Interviewer: The target is the headpiece (HP) domain of rat advillin: ESGPKYYPVEVLLKSQDQELPEDVDPTKKENYLSERDFVSVFGITRGQFVSLPGWKQLQLKKEAGLF

The starting binder is an antibody Fv: VH: EVQLVESGGGLVQPGGSLRLSCAASGFIFLVHKMNWVRQAPGKGLEWVGEIGGLGNDATTHYAESVKGRFTISRDDSKNSLYLQMNSLKTEDTAVYYCARFGAIVPVSPNNKHARPPWGQGTTVTVSS VL: DIVMTQTPLSLSVTPGQPASISCKSSQSLLKEYDEYKLNWVLQKPGQSPQRLIYEASNRASGVPDRFSGSGSGTDFTLKISRVEAEDVGVYYCMQDLDLVTFGQGTKLEIK

Here is the predicted structure of the unmutated complex.
Amino acid sequence: ESGPKYYPVEVLLKSQDQELPEDVDPTKKENYLSERDFVSVFGITRGQFVSLPGWKQLQLKKEAGLF
Amino acid sequence: EVQLVESGGGLVQPGGSLRLSCAASGFIFLVHKMNWVRQAPGKGLEWVGEIGGLGNDATTHYAESVKGRFTISRDDSKNSLYLQMNSLKTEDTAVYYCARFGAIVPVSPNNKHARPPWGQGTTVTVSS
Amino acid sequence: DIVMTQTPLSLSVTPGQPASISCKSSQSLLKEYDEYKLNWVLQKPGQSPQRLIYEASNRASGVPDRFSGSGSGTDFTLKISRVEAEDVGVYYCMQDLDLVTFGQGTKLEIK
């Protein structure tokens, strides 16, 4: 259990009523993306994303289906 | 690098059918809303329709001019977007582009993933 | 549908001079928090379209800083501070607040 745990995007798109892993916080699904997948989904790095206002972060997550 | 490549265009008579394909690569296709846009000869851009990503149930919407005649679908296992065109009319003659718009856009000018591509287009000609 | 009206429809500019294109929408493009769902798209001769500006004022990746967008509500402007030969093409405004619609396009030429 050392280091971040990542899941494929397909897994993270599932709801809690489906096959979403129980160790995934459904309000922070973006935390389970590798850096490569994060940039592929959002078009910006994780560092750039976290510097955005909270409302913008939420908007981007909703548009990607990760909220 | 991100690429979108359209295919399946051709010459067809009014009332005919044609299926366009768009092959996507270089990004995680399944999360992205995808669009079809067309451009008649000498005319401007016209939005045709959209299909949402997997996380948004792949919901489709269409421009009024094509509703009931065109169907957008996607096959996420093949990273492919499709446009089935039925009951074609001469006014459907255009170059057809697939495109990824979306609100996911970079705040940095150096991030090459942030400018969603348009494909090169495929030409559909509807004439007698 | 949200109607997008561009002016002028054609523009001829001496290299190095500024250019300005107006886009008006039939209803406000405000989504929330001063975010306007207005985009500017350029189609260069013989090429596919490419997005220049998103959310009214943000430059897309790789777009030179001589391009700037402004406006709010229903009234938006694209400015090019110093036109270069590579800027030739047709410029479209595009809303993505409620589905998608394009303006008629503005053809920019070098004289």

Which part of the target matters here?

Designer: The site is mostly helical: Val9, Glu10 and Leu13; Ser40, Val41 and Phe42; and Trp55, Lys56, Gln59, Leu60, Lys62, Glu63 and Ala64. Loops contribute Gly43, Ile44 and Gly65. Target residues carry no prefix, while H: and L: mark the binder's heavy and light chains, each numbered sequentially. All structures and binding changes here are computed predictions, not experimental observations.

Interviewer: The starting design is our incumbent, the best so far. What does H:F27Q/L:K37H do to it?

Designer: Predicted binding stays about the same, so the incumbent remains. CDR-H1 trades an aromatic ring for an amide and CDR-L1 trades a lysine for histidine, but neither version has a reliable placement on the target.

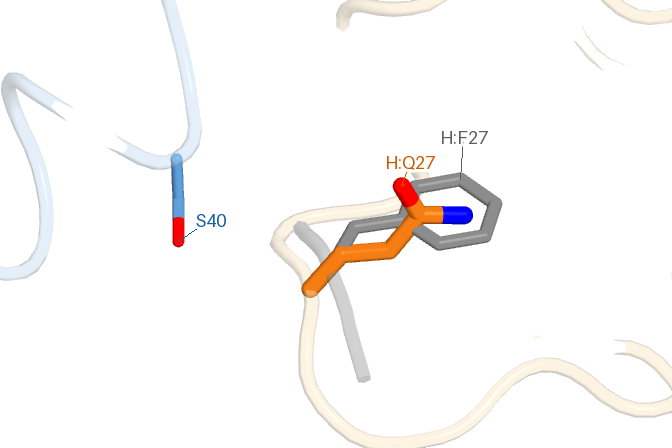
H:F27Q is shown near target Ser40, with the old side chain gray, the new one orange and the target blue. These views use one predicted model apiece and draw its polar contacts as dashes; the text counts only contacts that most of the models share.

Interviewer: How about H:H32V/H:G55Y?

Designer: That pair is predicted to weaken binding and is dropped. It puts a branched hydrophobe in CDR-H1 and a bulky ring in place of a flexible CDR-H2 glycine. With both poses uncertain, contacts cannot explain the decline.

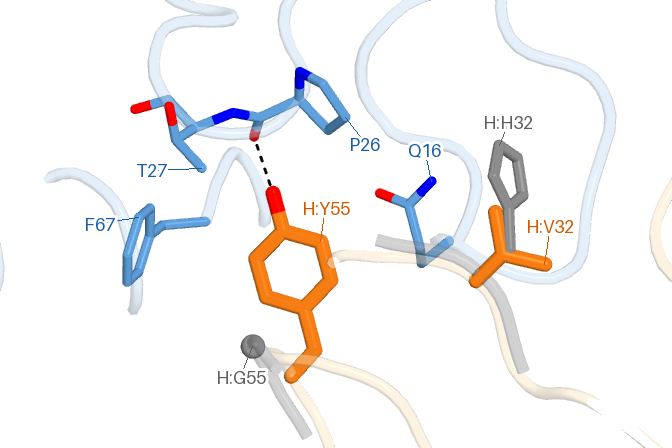
H:H32V/H:G55Y appears with target Gln16, Pro26, Thr27 and Phe67, the old binder laid onto the new pose.

Interviewer: And H:I28L/L:E35Q?

Designer: The modelled interface improves slightly, making this the incumbent. Where there was no dependable pose, there now is one. H:Leu28 in CDR-H1 rests against Val9 and Ser40, while L:Gln35 in CDR-L1 lies against Trp55 and hydrogen-bonds to Gln59. Leucine's shape may suit its patch, and glutamine can donate hydrogen bonds as well as accept them, but neither mutation can be credited alone.

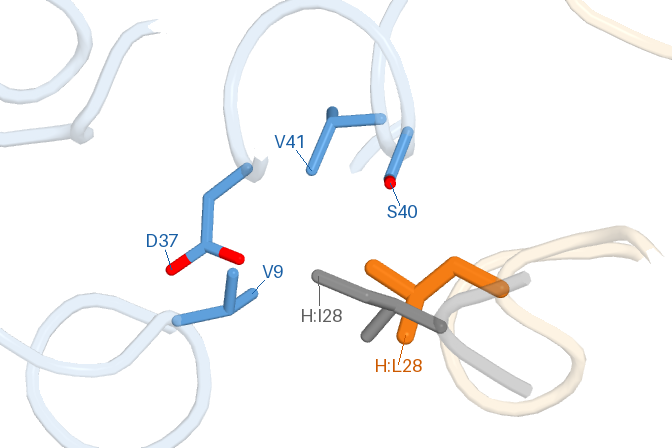
H:I28L is shown with target Val9, Asp37, Ser40 and Val41.

Interviewer: With those carried forward, what comes of H:N111V?

Designer: The modelled interface deteriorates, so asparagine stays. H:Asn111 in CDR-H3 only grazes Gly43 and Gln48, yet with valine the placement becomes uncertain. Such light contacts hardly explain that; perhaps a side chain branching close to the backbone suits the loop poorly.

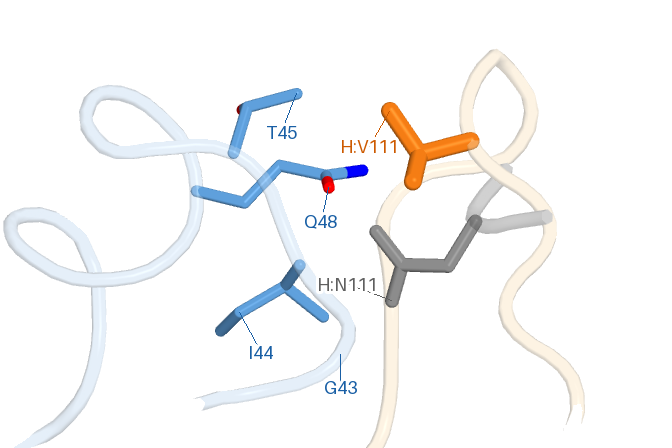
H:N111V is shown with target Gly43, Ile44, Thr45 and Gln48.

Interviewer: What about serine there, in H:N111S/H:H113F?

Designer: Predicted binding is essentially unchanged, and the incumbent stands. Serine gives up the asparagine's faint contacts, and neither histidine nor phenylalanine at H:113, also in CDR-H3, engages the target consistently. H:Ile104 loses its packing against Leu60 at no evident net cost.

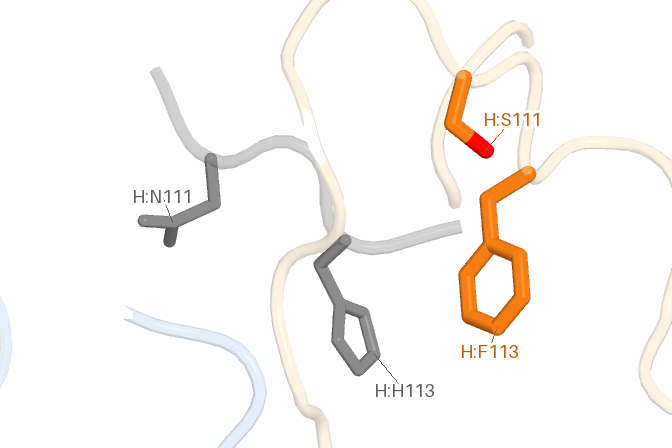
H:N111S/H:H113F is shown with the old binder laid onto the new pose and no target residue close enough to draw.

Interviewer: How does H:D57S fare?

Designer: The modelled interface holds level, and the mutation is not kept. H:Asp57 in CDR-H2 just brushes Ser15, and serine makes no lasting contact. Elsewhere, H:Leu30 and H:Val31 gain packing against Val9, and H:Val105 against Lys56. Meanwhile H:Leu54 loses its backbone hydrogen bond to Ser15, and H:Ile104 leaves Leu60. These changes may cancel out.

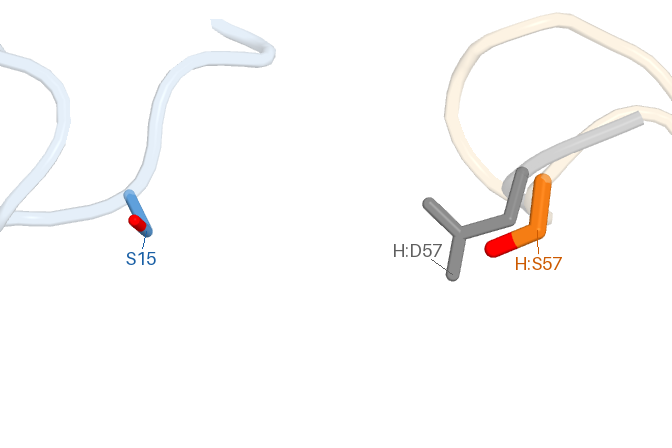
H:D57S is shown beside target Ser15.

Interviewer: What happens with H:L28Q/H:G55Y?

Designer: Binding is predicted to weaken, so neither is retained. In the incumbent, H:Leu28 sits against Val9 and Ser40, and H:Gly55 skims Leu13, Lys14, Ser15, Ala64 and Gly65. The mutant cannot be placed with confidence. Glutamine may pack less well against valine, or tyrosine may crowd a spot where glycine fits. Both designs containing H:G55Y fare worse, though neither isolates it.

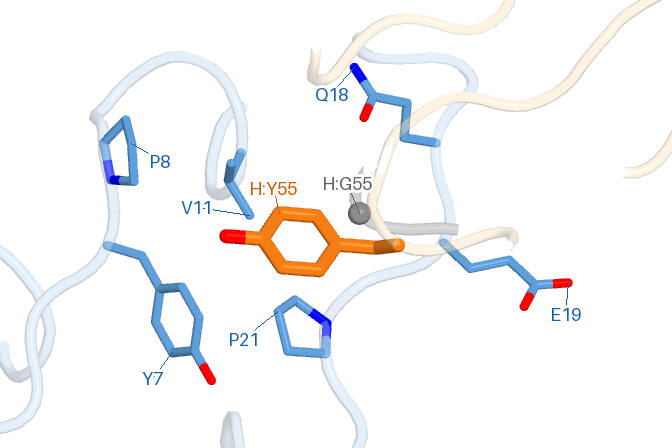
H:G55Y appears with target Tyr7, Pro8, Val11, Gln18, Glu19 and Pro21, the old binder laid onto the new pose.

Interviewer: And H:L30K/H:I104Y?

Designer: Here the modelled interface deteriorates, and the incumbent stays. H:Leu30 in CDR-H1 lies against Glu10, and H:Ile104 in CDR-H3 against hydrophobic Phe42 and Leu60. Lysine might seem a natural partner for Glu10, but no trustworthy pose supports a salt bridge. Tyrosine could also be too large or polar for the isoleucine's place.

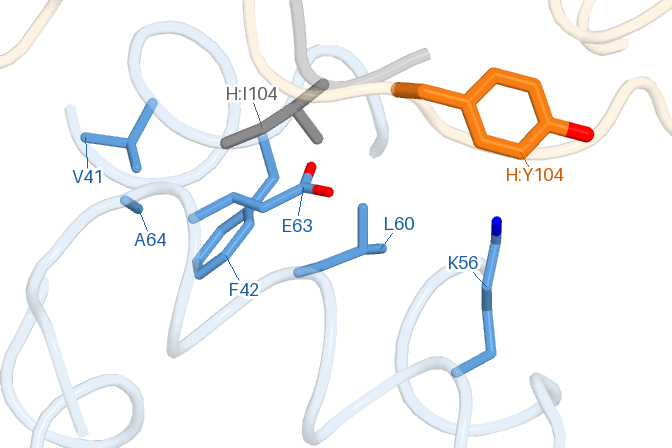
H:I104Y is shown with target Val41, Phe42, Lys56, Leu60, Glu63 and Ala64.

Interviewer: What does H:I104V/H:P106V give?

Designer: It is predicted to weaken binding and is set aside. These CDR-H3 residues both meet hydrophobic surface in the incumbent, H:Ile104 at Phe42 and Leu60 and H:Pro106 at Ile44. With the valines, the pose is uncertain. The shorter side chain at H:104 may not reach as well, or replacing proline may reshape the loop.

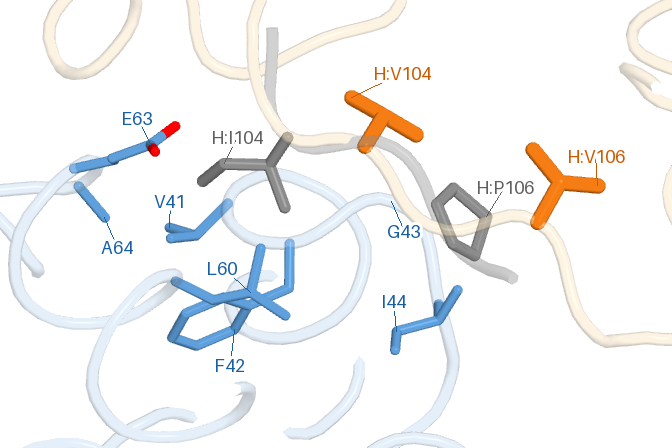
H:I104V/H:P106V is shown with target residues including Phe42, Ile44 and Leu60.

Interviewer: How does H:N56Y/L:Q35E compare?

Designer: The modelled interface deteriorates, so both are discarded. H:Asn56 in CDR-H2 hydrogen-bonds to the backbone of Glu63, and L:Gln35 engages Trp55 and Gln59. Replacing these amides with a large ring and the original glutamate leaves no reliable pose. Disturbed polar contacts are a plausible cause, at either position.

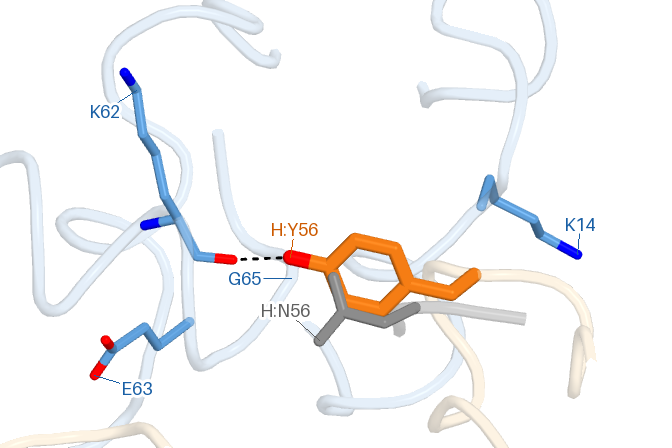
H:N56Y is shown with target Lys14, Lys62, Glu63 and Gly65.

Interviewer: And H:D57G?

Designer: Predicted binding hardly moves, and the incumbent remains. The aspartate's contact with Ser15 is marginal, and neither serine nor glycine changes the outcome much, suggesting that this side chain contributes little. The glycine design's placement is doubtful, however, so its contacts cannot be read.

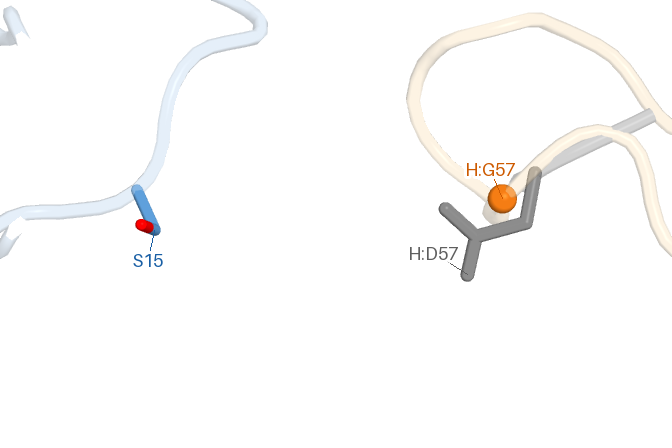
H:D57G is shown beside target Ser15.

Interviewer: What comes of H:H32Q/H:P106N?

Designer: The modelled interface improves greatly, and this becomes the incumbent. Neither new side chain holds a steady target contact, whereas H:His32 lightly touched Ser40 and Val41 and H:Pro106 lay against Ile44. The gains appear elsewhere in CDR-H3. H:Ala103 settles against Gln59, and the backbones of H:Ala103 and H:Ile104 hydrogen-bond to Glu63, although H:Ile104 leaves Leu60.

The loop may now present its backbone more favorably. Simply removing proline seems an incomplete explanation, since the design with valine there fares worse, and the share due to H:H32Q is unknown.

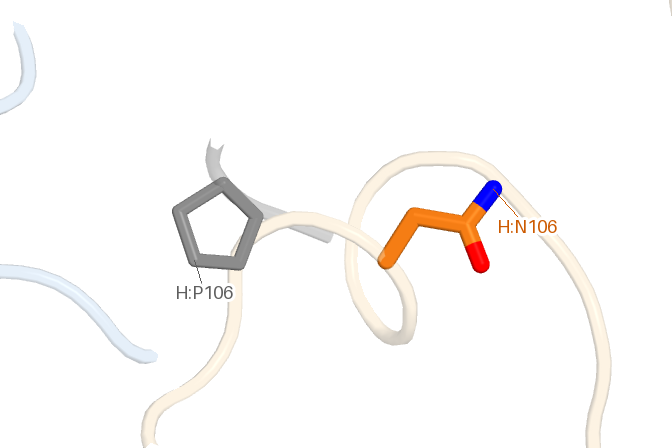
H:P106N is shown with the old binder laid onto the new pose and no target residue near enough to draw.

Interviewer: On that background, what does H:G102P/L:Q35E do?

Designer: It is predicted to weaken binding sharply and is dropped. L:Glu35 keeps the glutamine's contacts with Trp55 and Gln59 and even adds a salt bridge to Lys56. Proline at H:102 in CDR-H3 grazes Glu63, as glycine did. But the pose shifts: H:Ala103 loses its packing against Gln59 and its backbone bond to Glu63, and H:Ile104 leaves Phe42.

A new hydrogen bond from H:Asp57 to Ser15 does not compensate, nor does packing of H:Val105 against Phe42 and H:Val107 against Gly43. Proline may restrict the loop unfavorably, though the glutamate could contribute too.

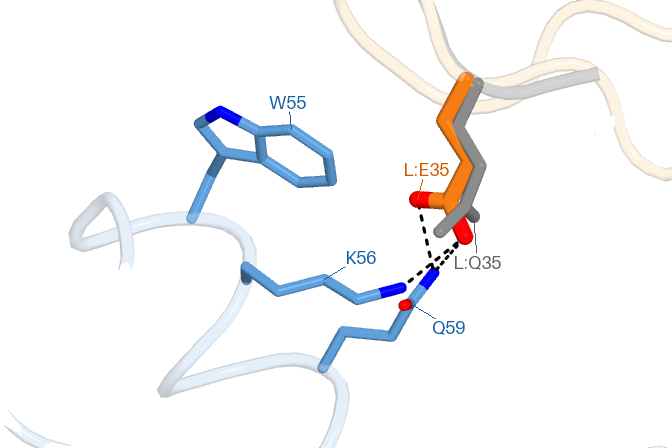
L:Q35E is shown with target Trp55, Lys56 and Gln59.

Interviewer: What about H:A103F/H:N111S?

Designer: The modelled interface deteriorates severely, leaving the incumbent in place. H:Phe103 lies against Leu60 and Glu63 but lacks the alanine's contact with Gln59 and backbone bond to Glu63. H:Ile104 loses its own bond to Glu63 and trades Phe42 for Lys56 and Leu60. H:Leu28 leaves Val9, while H:Ser108 gains a hydrogen bond to the Gly43 backbone.

Position H:111 has no stable contact before or after, and serine there was part of a neutral pair earlier. That makes the ring's bulk the likelier cause, without proving it.

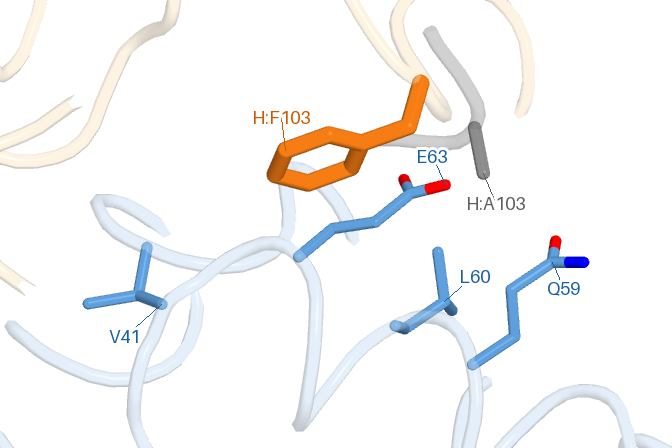
H:A103F is shown with target Val41, Gln59, Leu60 and Glu63.

Interviewer: And H:N56H?

Designer: This mutation is predicted to strengthen binding, and it is kept. Asparagine hydrogen-bonded to the backbone of Glu63; histidine bonds to the backbones of Lys62 and Glu63 and rests against Gly65. Nearby, H:Leu54 gains packing against Glu10. A compact polar ring seems to suit this helix end, offering hydrogen bonding and a flat surface together. The larger tyrosine may not fit, though it was only tried alongside another mutation.

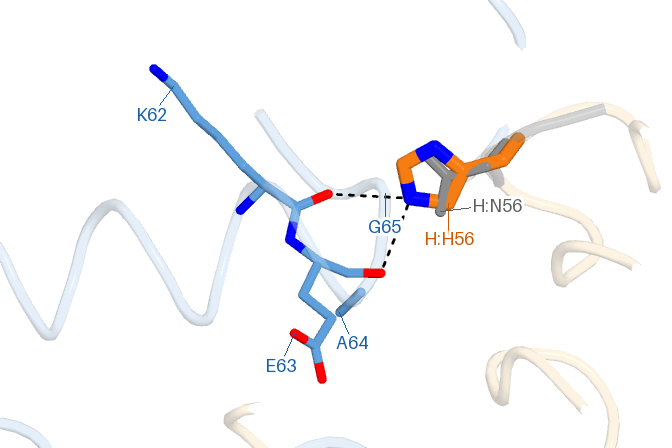
H:N56H is shown with target Lys62, Glu63, Ala64 and Gly65.

Interviewer: Which design is best overall?

Designer: The one carrying H:I28L/H:H32Q/H:N56H/H:P106N/L:E35Q. It has a confidently modelled interface and is predicted to bind far better than the start. Its sequence is: VH: EVQLVESGGGLVQPGGSLRLSCAASGFLFLVQKMNWVRQAPGKGLEWVGEIGGLGHDATTHYAESVKGRFTISRDDSKNSLYLQMNSLKTEDTAVYYCARFGAIVNVSPNNKHARPPWGQGTTVTVSS VL: DIVMTQTPLSLSVTPGQPASISCKSSQSLLKEYDQYKLNWVLQKPGQSPQRLIYEASNRASGVPDRFSGSGSGTDFTLKISRVEAEDVGVYYCMQDLDLVTFGQGTKLEIK

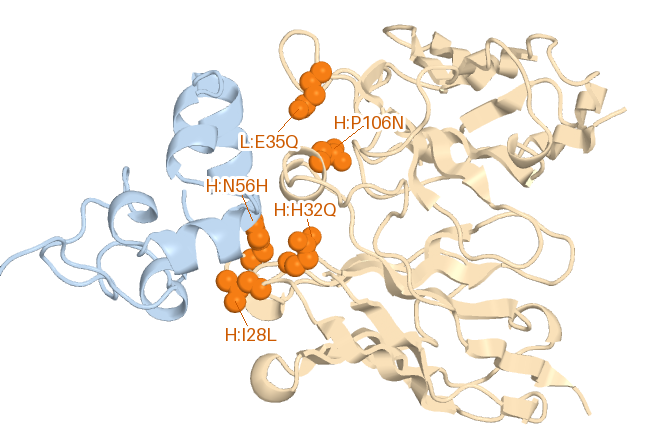
The whole final complex is shown with the target pale blue, the binder pale orange and side chains that differ from the start as orange spheres.

Interviewer: So what does this target want from a binder?

Designer: The predictions favor aliphatic side chains over its hydrophobic patches. H:Leu28 covers Val9, Ser40 and Val41, while H:Leu30, H:Val31 and H:Leu54 cover Glu10 and Leu13 between them. H:Ile104 meets Phe42, Glu63 and Ala64, and H:Val107 meets Ile44 and Leu60, with small H:Ser108 against Gly43.

Around Glu63, they favor hydrogen bonds from histidine at H:56 and from the CDR-H3 backbone, with a small alanine at H:103. Glutamine at H:32 and asparagine at H:106 are favored as a pair, apparently acting indirectly. On the light chain, L:Glu32, L:Tyr33 and L:Gln35 gather around Trp55, the neutral glutamine bonds to Gln59, and L:Glu55 forms a salt bridge with Lys56.

The predictions disfavor valine at H:111. With less certainty, because the mutations came in pairs, they also disfavor large aromatics at H:55, H:56, H:103 and H:104, proline at H:102 and glutamate at L:35. They favor keeping CDR-H3 seated against Phe42 and Glu63 over adding contacts at the expense of that fit.